# Designing a nanobody against a carboxymuconolactone decarboxylase-like protein

The target is a carboxymuconolactone decarboxylase-like domain-containing protein from Pseudomonadota.

Target sequence: MEHNERMKRGFEVLKKMGRQDTMLNQKVLYPDVYDLSVGFLFGEIWTRPHLTLRERELITLAANIATARPNGTHSHYRSAKHIGITKEEIMEVIIHVGMYAGWPALAHAVLQYTEVLEEDAAKERSKKKTTRGSRKTK

Starting nanobody, numbered sequentially along the chain: QVQLVESGGGLVQPGGSLRLSCVDSRSISPLYQRNWYRQAPGKERELVAALLKSGTANYADSVKGRFTISRDNAKNTVYLQMRDLKPEDTAVYYCNLYDPRRDYLPPWGQGTQVTVSS

Predicted starting complex, target first:
Amino acid sequence: MEHNERMKRGFEVLKKMGRQDTMLNQKVLYPDVYDLSVGFLFGEIWTRPHLTLRERELITLAANIATARPNGTHSHYRSAKHIGITKEEIMEVIIHVGMYAGWPALAHAVLQYTEVLEEDAAKERSKKKTTRGSRKTK
Amino acid sequence: QVQLVESGGGLVQPGGSLRLSCVDSRSISPLYQRNWYRQAPGKERELVAALLKSGTANYADSVKGRFTISRDNAKNTVYLQMRDLKPEDTAVYYCNLYDPRRDYLPPWGQGTQVTVSS
Repeated sequence: MEHNERMKRGFEVLKKMGRQDTMLNQKVLYPDVYDLSVGFLFGEIWTRPHLTLRERELITLAANIATARPNGTHSHYRSAKHIGITKEEIMEVIIHVGMYAGWPALAHAVLQYTEVLEEDAAKERSKKKTTRGSRKTK
Repeated sequence: QVQLVESGGGLVQPGGSLRLSCVDSRSISPLYQRNWYRQAPGKERELVAALLKSGTANYADSVKGRFTISRDNAKNTVYLQMRDLKPEDTAVYYCNLYDPRRDYLPPWGQGTQVTVSS
């Protein structure tokens, strides 16, 4: 696959996952990682047949939960929500994977998911405050 | 909560200079990168400059040597000094924070318009 075509496909997947803005930092800071992430991972691997975007996201969460990754899981909790995976479904993934990966992996995943939920709630409150403040001061 | 207010935009002639300011009303975790982005009409938003917690600055190729990002910790302010402005620099400029450990980016502010024209 040509570089430009796989980069285009990868960026479309990232837009569906709500990650288009956060990936901007990689382009300037880590351009080789950006090319591999957008082009190969999201452009070629995530667009392969036989698994849906939803199924690939659940599998990615399971792998991260099972290995108790200190970083990288927050973005996938957010993209899972963005593509329509519910909070209840995410909790079922955490529970199910924890039965095979061990209780500490389960506990770690709960803490990370709680951080995402709190951060997203704070983001929503900030949007409402900014909108109200703009109206009042104008 | 994080509140970021951009200012310092305006209309300038090609070759001119502007200094953009981004005031953060709160002291923020030293793990946050303080970044400047821009978006021209009909274009995707792009990262223009990134200031890492270490103080290291990185720039998009299109602005290297012309733009300088800096901070004043006492004023909780991040600056973007823009020199030798070109018509292609015309855009709304936004500052934002990025936490790479949590892949977290706060909501965008209103931004500040920079217009470079004769």

All structures and binding effects here are computed rather than measured, and may be mistaken.

1. With Asn35→Thr, Tyr98→Leu and Asp103→Phe, predicted association is strongly disfavored relative to the parent, here the starting nanobody. In the parent, CDR1's Asn35 hydrogen-bonds to target Asn25, while in CDR3, Tyr98 rests against target Thr22 and Asn25, and Asp103 forms a salt bridge with target Arg19. The variant cannot be placed reliably, so lost polar pairing is only a plausible cause.

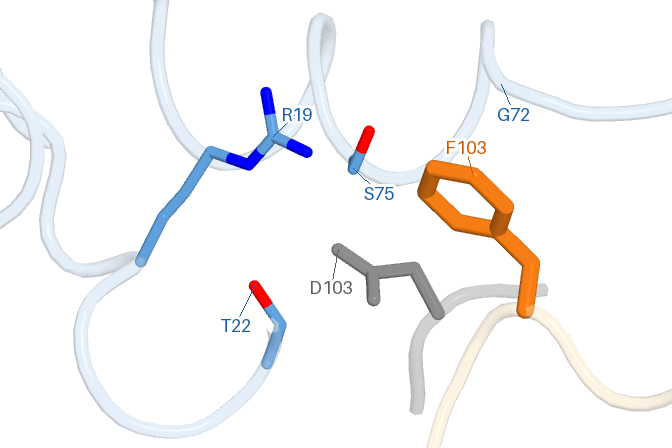
Asp103→Phe, with the old side chain gray, the new one orange, and target Arg19, Thr22, Gly72 and Ser75 blue. Throughout, dashed lines are the polar contacts of just the one model drawn; the text goes by what most predictions agree on, which may be fewer bonds.

2. Predicted binding after Arg101→Asn and Asp103→Trp in CDR3 is about unchanged, and the parent stays. Trp103 lies against target Arg19 without the salt bridge, while Asn101 meets target Asn71 more fully than arginine did. New packing may offset the lost charge pair.

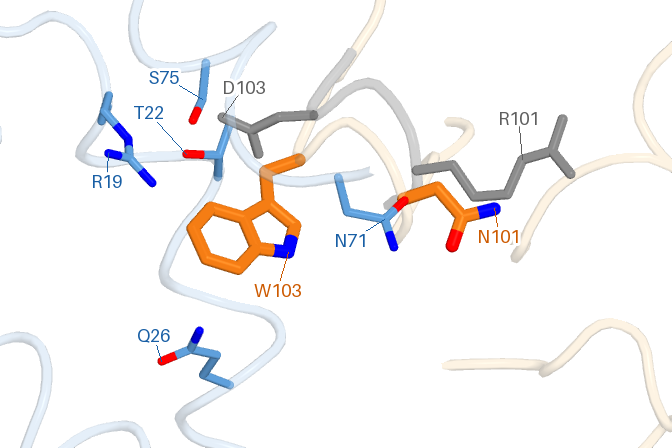
Asp103→Trp and Arg101→Asn beside target Arg19, Thr22, Asn71 and Ser75.

3. Introducing Leu52→Asn in CDR2 and Pro106→Leu in CDR3 roughly preserves predicted affinity, and neither is kept. Position 52 loses its contact with target Leu29, which seems dispensable here, and either residue at 106 only grazes target Lys123.

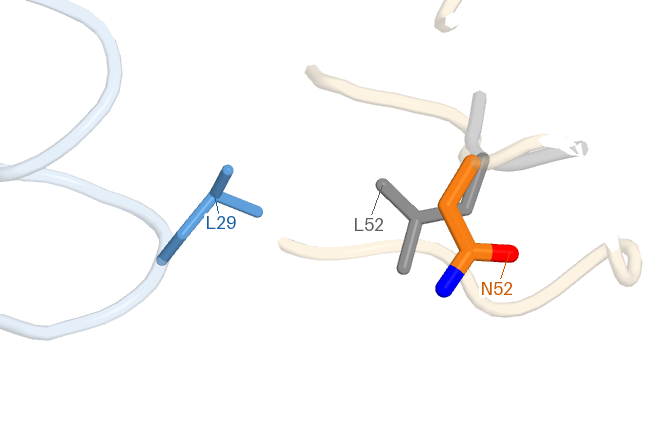
Leu52→Asn beside target Leu29.

4. With Tyr59→Arg, Tyr98→Val and Tyr104→Val, modelled binding worsens sharply. The parent's Tyr59, in CDR2, only brushes target Val28, but Tyr98 covers target Thr22 and Asn25, and CDR3's Tyr104 lies against target Arg78 and Glu119. Valines may be too short to replace these rings, though no dependable structure emerges to confirm it.

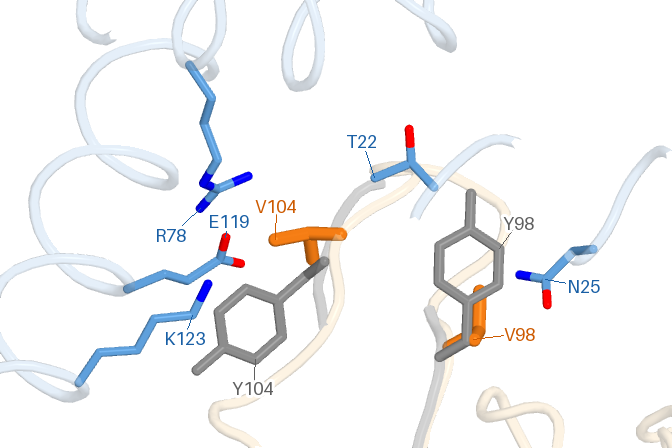
Tyr104→Val and Tyr98→Val with target Thr22, Asn25, Arg78 and Glu119.

5. Asp103→Glu and Tyr104→Phe yield a binder predicted to grip the target far more firmly, and it becomes the parent. Glu103 keeps the salt bridge to target Arg19, exchanges a hydrogen bond to target Thr22 for one to Ser75, and adds a backbone hydrogen bond with target Arg78. Phe104 packs against target Glu119 and Lys123. Glutamate's extra reach may help, but the two effects cannot be separated.

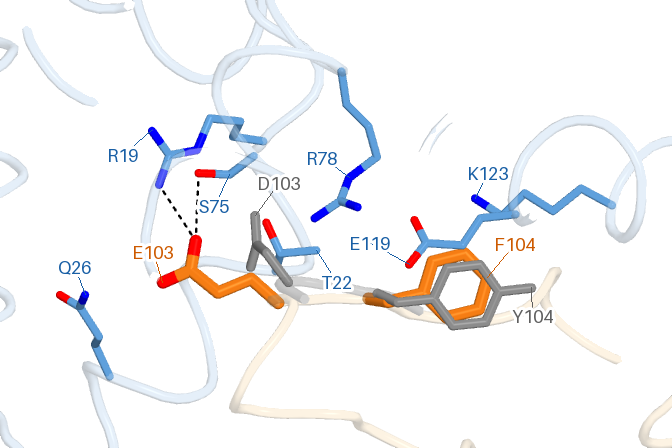
Asp103→Glu and Tyr104→Phe among target Arg19, Ser75, Arg78, Glu119 and Lys123.

6. Against the parent, the variant with Thr56→Arg, Asn58→Phe, Tyr98→Phe and Phe104→Tyr wins on predicted affinity, and all four carry forward. In CDR2, Phe58 offers target Leu29 a more hydrophobic partner, a possible source of the gain, while Arg56 makes no lasting contact. Phe98 keeps its packing but gives up a hydrogen bond to the target's Thr22 backbone, and Tyr104 returns to target Arg78.

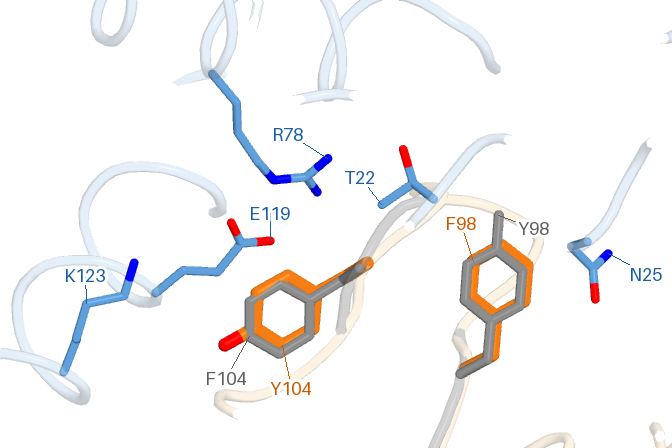
Phe104→Tyr and Tyr98→Phe with target Thr22, Asn25, Arg78 and Glu119.

7. For the binder carrying Phe98→His, Arg102→Leu and Leu105→His, all in CDR3, computed association is strongly disfavored. Leucine cannot reproduce Arg102's salt bridge to target Glu119, and the histidines replace hydrophobic side chains lying against target Asp21, Thr22 and Asn25. Either loss could matter, but the variant's placement is uncertain.

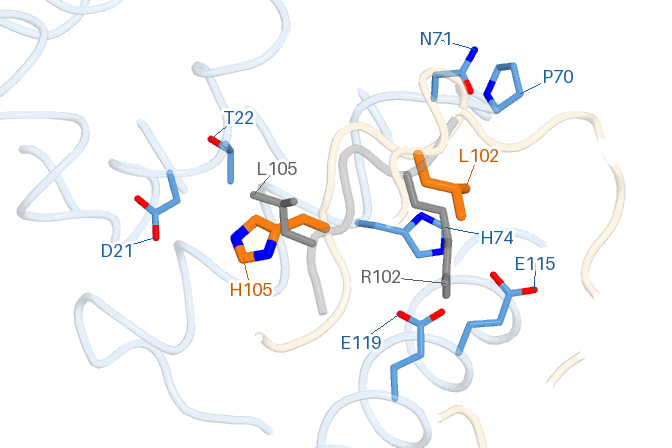
Arg102→Leu and Leu105→His with target Asp21, Thr22, His74 and Glu119.

8. After Phe58→Arg and Arg101→Phe, predicted binding is reduced. Arg58 still touches target Leu29 and adds a hydrogen bond to its backbone, while position 101 still only skims target Asn71 and Gly72. The new bond may not repay putting a charge beside a hydrophobic residue.

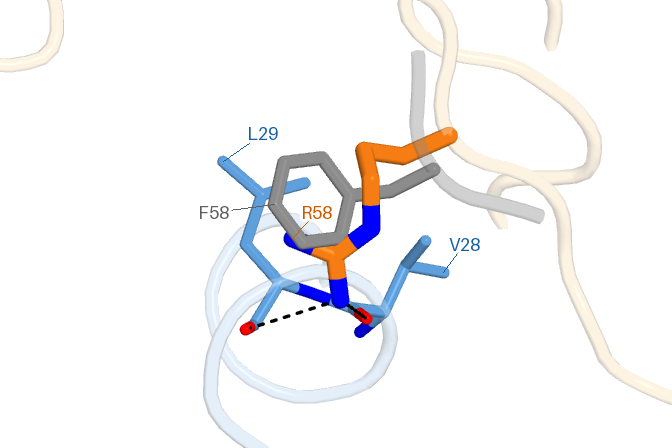
Phe58→Arg beside target Val28 and Leu29.

9. Introducing Leu52→Phe and Phe98→Tyr greatly lowers predicted affinity. Phe52 presses more fully on target Leu29, but Tyr98 loses target Thr22, and the framework's Glu44 and Leu47 lose a salt bridge to target Lys15 and packing against target Leu24, respectively. Earlier parents accommodate Tyr98, so the bulkier residue at 52, or the combination, may shift the fit.

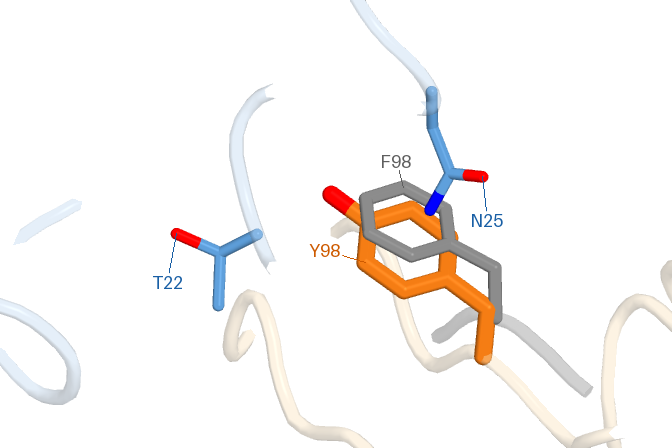
Phe98→Tyr beside target Thr22 and Asn25.

10. With Tyr59→Val and Arg102→Tyr, modelled binding worsens greatly. Tyr102 preserves the packing against target His74 and the backbone hydrogen bond with target Arg78, but not the salt bridge to target Glu119. Since position 59 remains peripheral, the missing charge is the likelier cause.

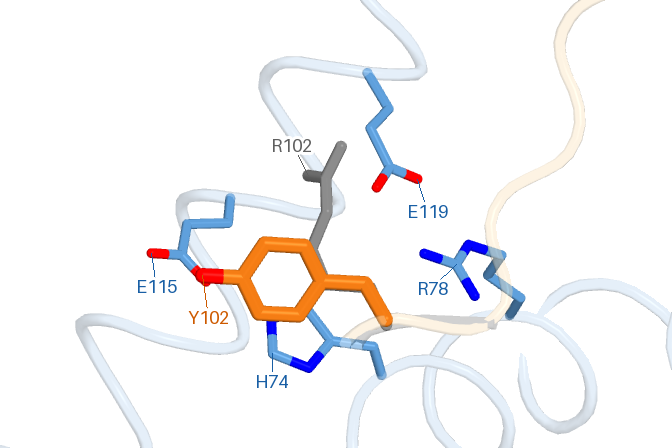
Arg102→Tyr among target His74, Arg78, Glu115 and Glu119.

11. Tyr59→Met, Arg101→Tyr and Arg102→Gln yield a binder expected to hold the target far less firmly. No reliable bound arrangement appears. Of the three parent residues, only Arg102 makes substantial contact, which again suggests that its charge matters beside target Glu119.

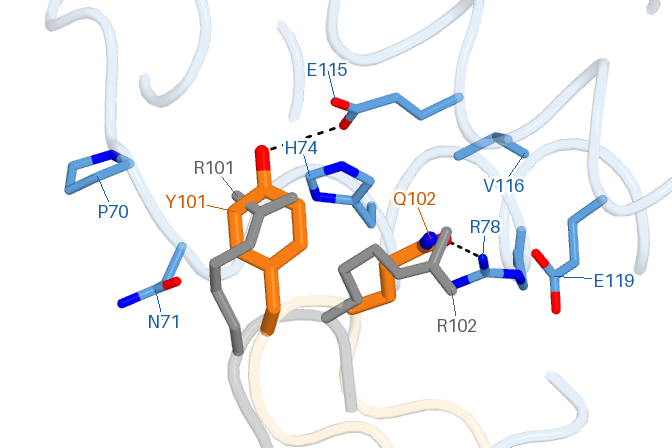
Arg102→Gln and Arg101→Tyr with target Asn71, His74, Glu115 and Glu119.

12. The variant with Ala50→Val, Tyr59→Thr and Pro106→Phe beats the parent on predicted affinity and takes its place. In CDR2, Ala50 scarcely reaches target Leu29, whereas Val50 nestles against both Val28 and Leu29, and binder Leu52 also settles onto Leu29. Thr59 stays marginal and Phe106 has no persistent contact, so better filling of this hydrophobic patch is the simplest reading.

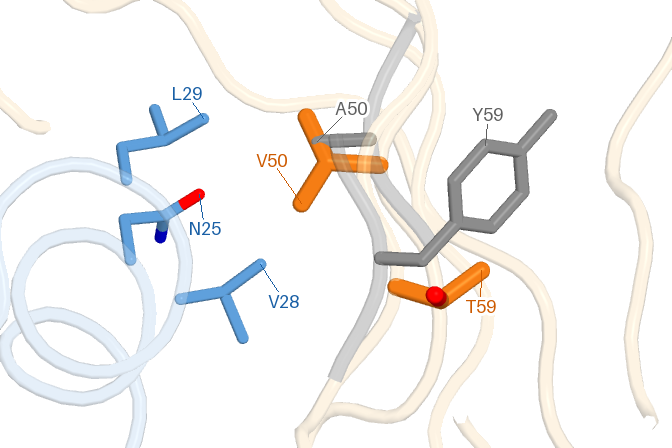
Ala50→Val and Tyr59→Thr beside target Asn25, Val28 and Leu29.

13. With Val50→Thr, Thr59→Leu, Tyr104→Met and Pro107→Ile, predicted association is heavily disfavored relative to the parent. The more polar Thr50 loses target Val28, Met104 loses target Lys123, and binder Glu44 no longer packs against target Phe11 and Lys15. Positions 59 and 107 make little contact before or after, so thinner packing at the other sites may be responsible.

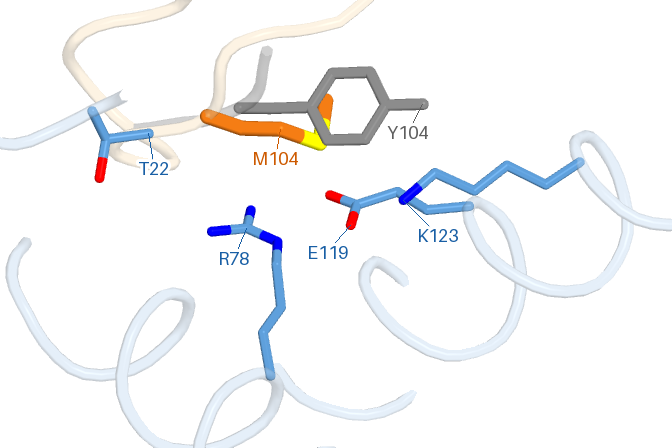
Tyr104→Met among target Arg78, Glu119 and Lys123.

14. After Phe98→His, Tyr104→Gln and Leu105→Tyr, computed binding is much reduced. His98 gains a hydrogen bond to target Asn25 but leaves target Thr22, and Tyr105 shifts from target Asp21 to Thr22. Gln104 merely brushes target Glu119, where tyrosine spans Arg78, Glu119 and Lys123. A broad ring probably suits those long side chains better.

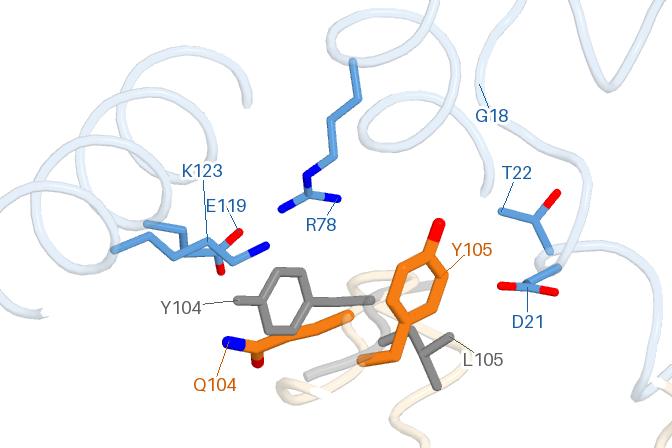
Leu105→Tyr and Tyr104→Gln with target Asp21, Thr22, Arg78, Glu119 and Lys123.

15. Introducing Leu52→Tyr, Leu105→Arg and Pro107→Leu sharply lowers predicted affinity. The parent's Leu52 and Leu105 sit against target Leu29 and Asp21, respectively, while Pro107 grazes target Lys123. Larger, more polar residues may fit poorly in place of the leucines, but without a trustworthy structure the contacts cannot settle it.

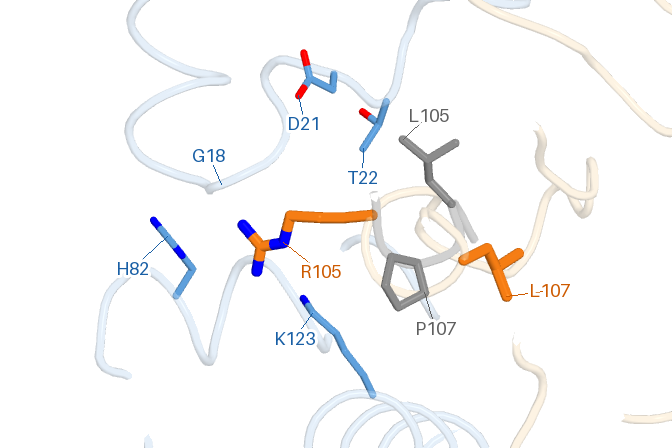
Leu105→Arg and Pro107→Leu with target Asp21, Thr22 and Lys123.

The best design is variant 12, predicted to bind far better than the start, with a confidently modelled interface. It carries Ala50→Val, Thr56→Arg, Asn58→Phe, Tyr59→Thr, Tyr98→Phe, Asp103→Glu and Pro106→Phe.

Final sequence: QVQLVESGGGLVQPGGSLRLSCVDSRSISPLYQRNWYRQAPGKERELVAVLLKSGRAFTADSVKGRFTISRDNAKNTVYLQMRDLKPEDTAVYYCNLFDPRREYLFPWGQGTQVTVSS

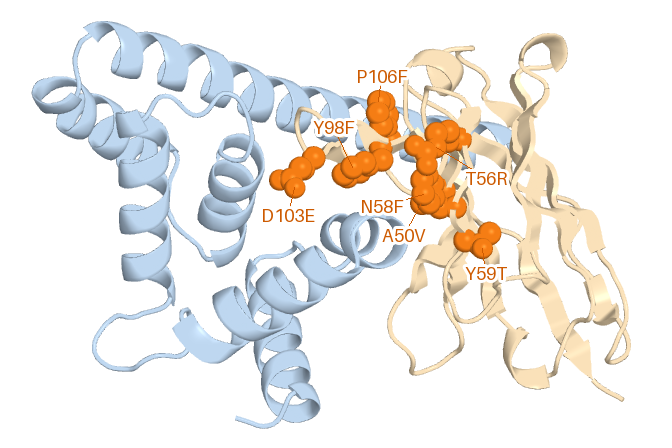
The final complex, with the target pale blue, the binder pale orange and side chains that differ from the start as orange spheres.

The predictions favor hydrophobic cover for target Val28 and Leu29, supplied by binder Leu47, Val50, Leu52 and Phe58. In CDR3 they favor complementary charges, with Arg102 facing target Glu119 and Glu103 reaching target Arg19 and Ser75. They also favor phenylalanine or tyrosine at 104 beside target Glu119, Phe98 over target Thr22 and Asn25, and Leu105 against target Asp21. Around these, binder Gln33 and Asn35 hydrogen-bond to target Asn25, and framework Glu44 and Arg45 pair with target Lys15 and Asp21.

Because every variant combines replacements, lessons about single positions remain inferences. With that caution, the predictions argue against neutral residues at 102, non-aromatic ones at 104, aliphatic residues or histidine at 98, polar or charged replacements for Val50 and Phe58, and bulkier substitutes for Leu52 and Leu105.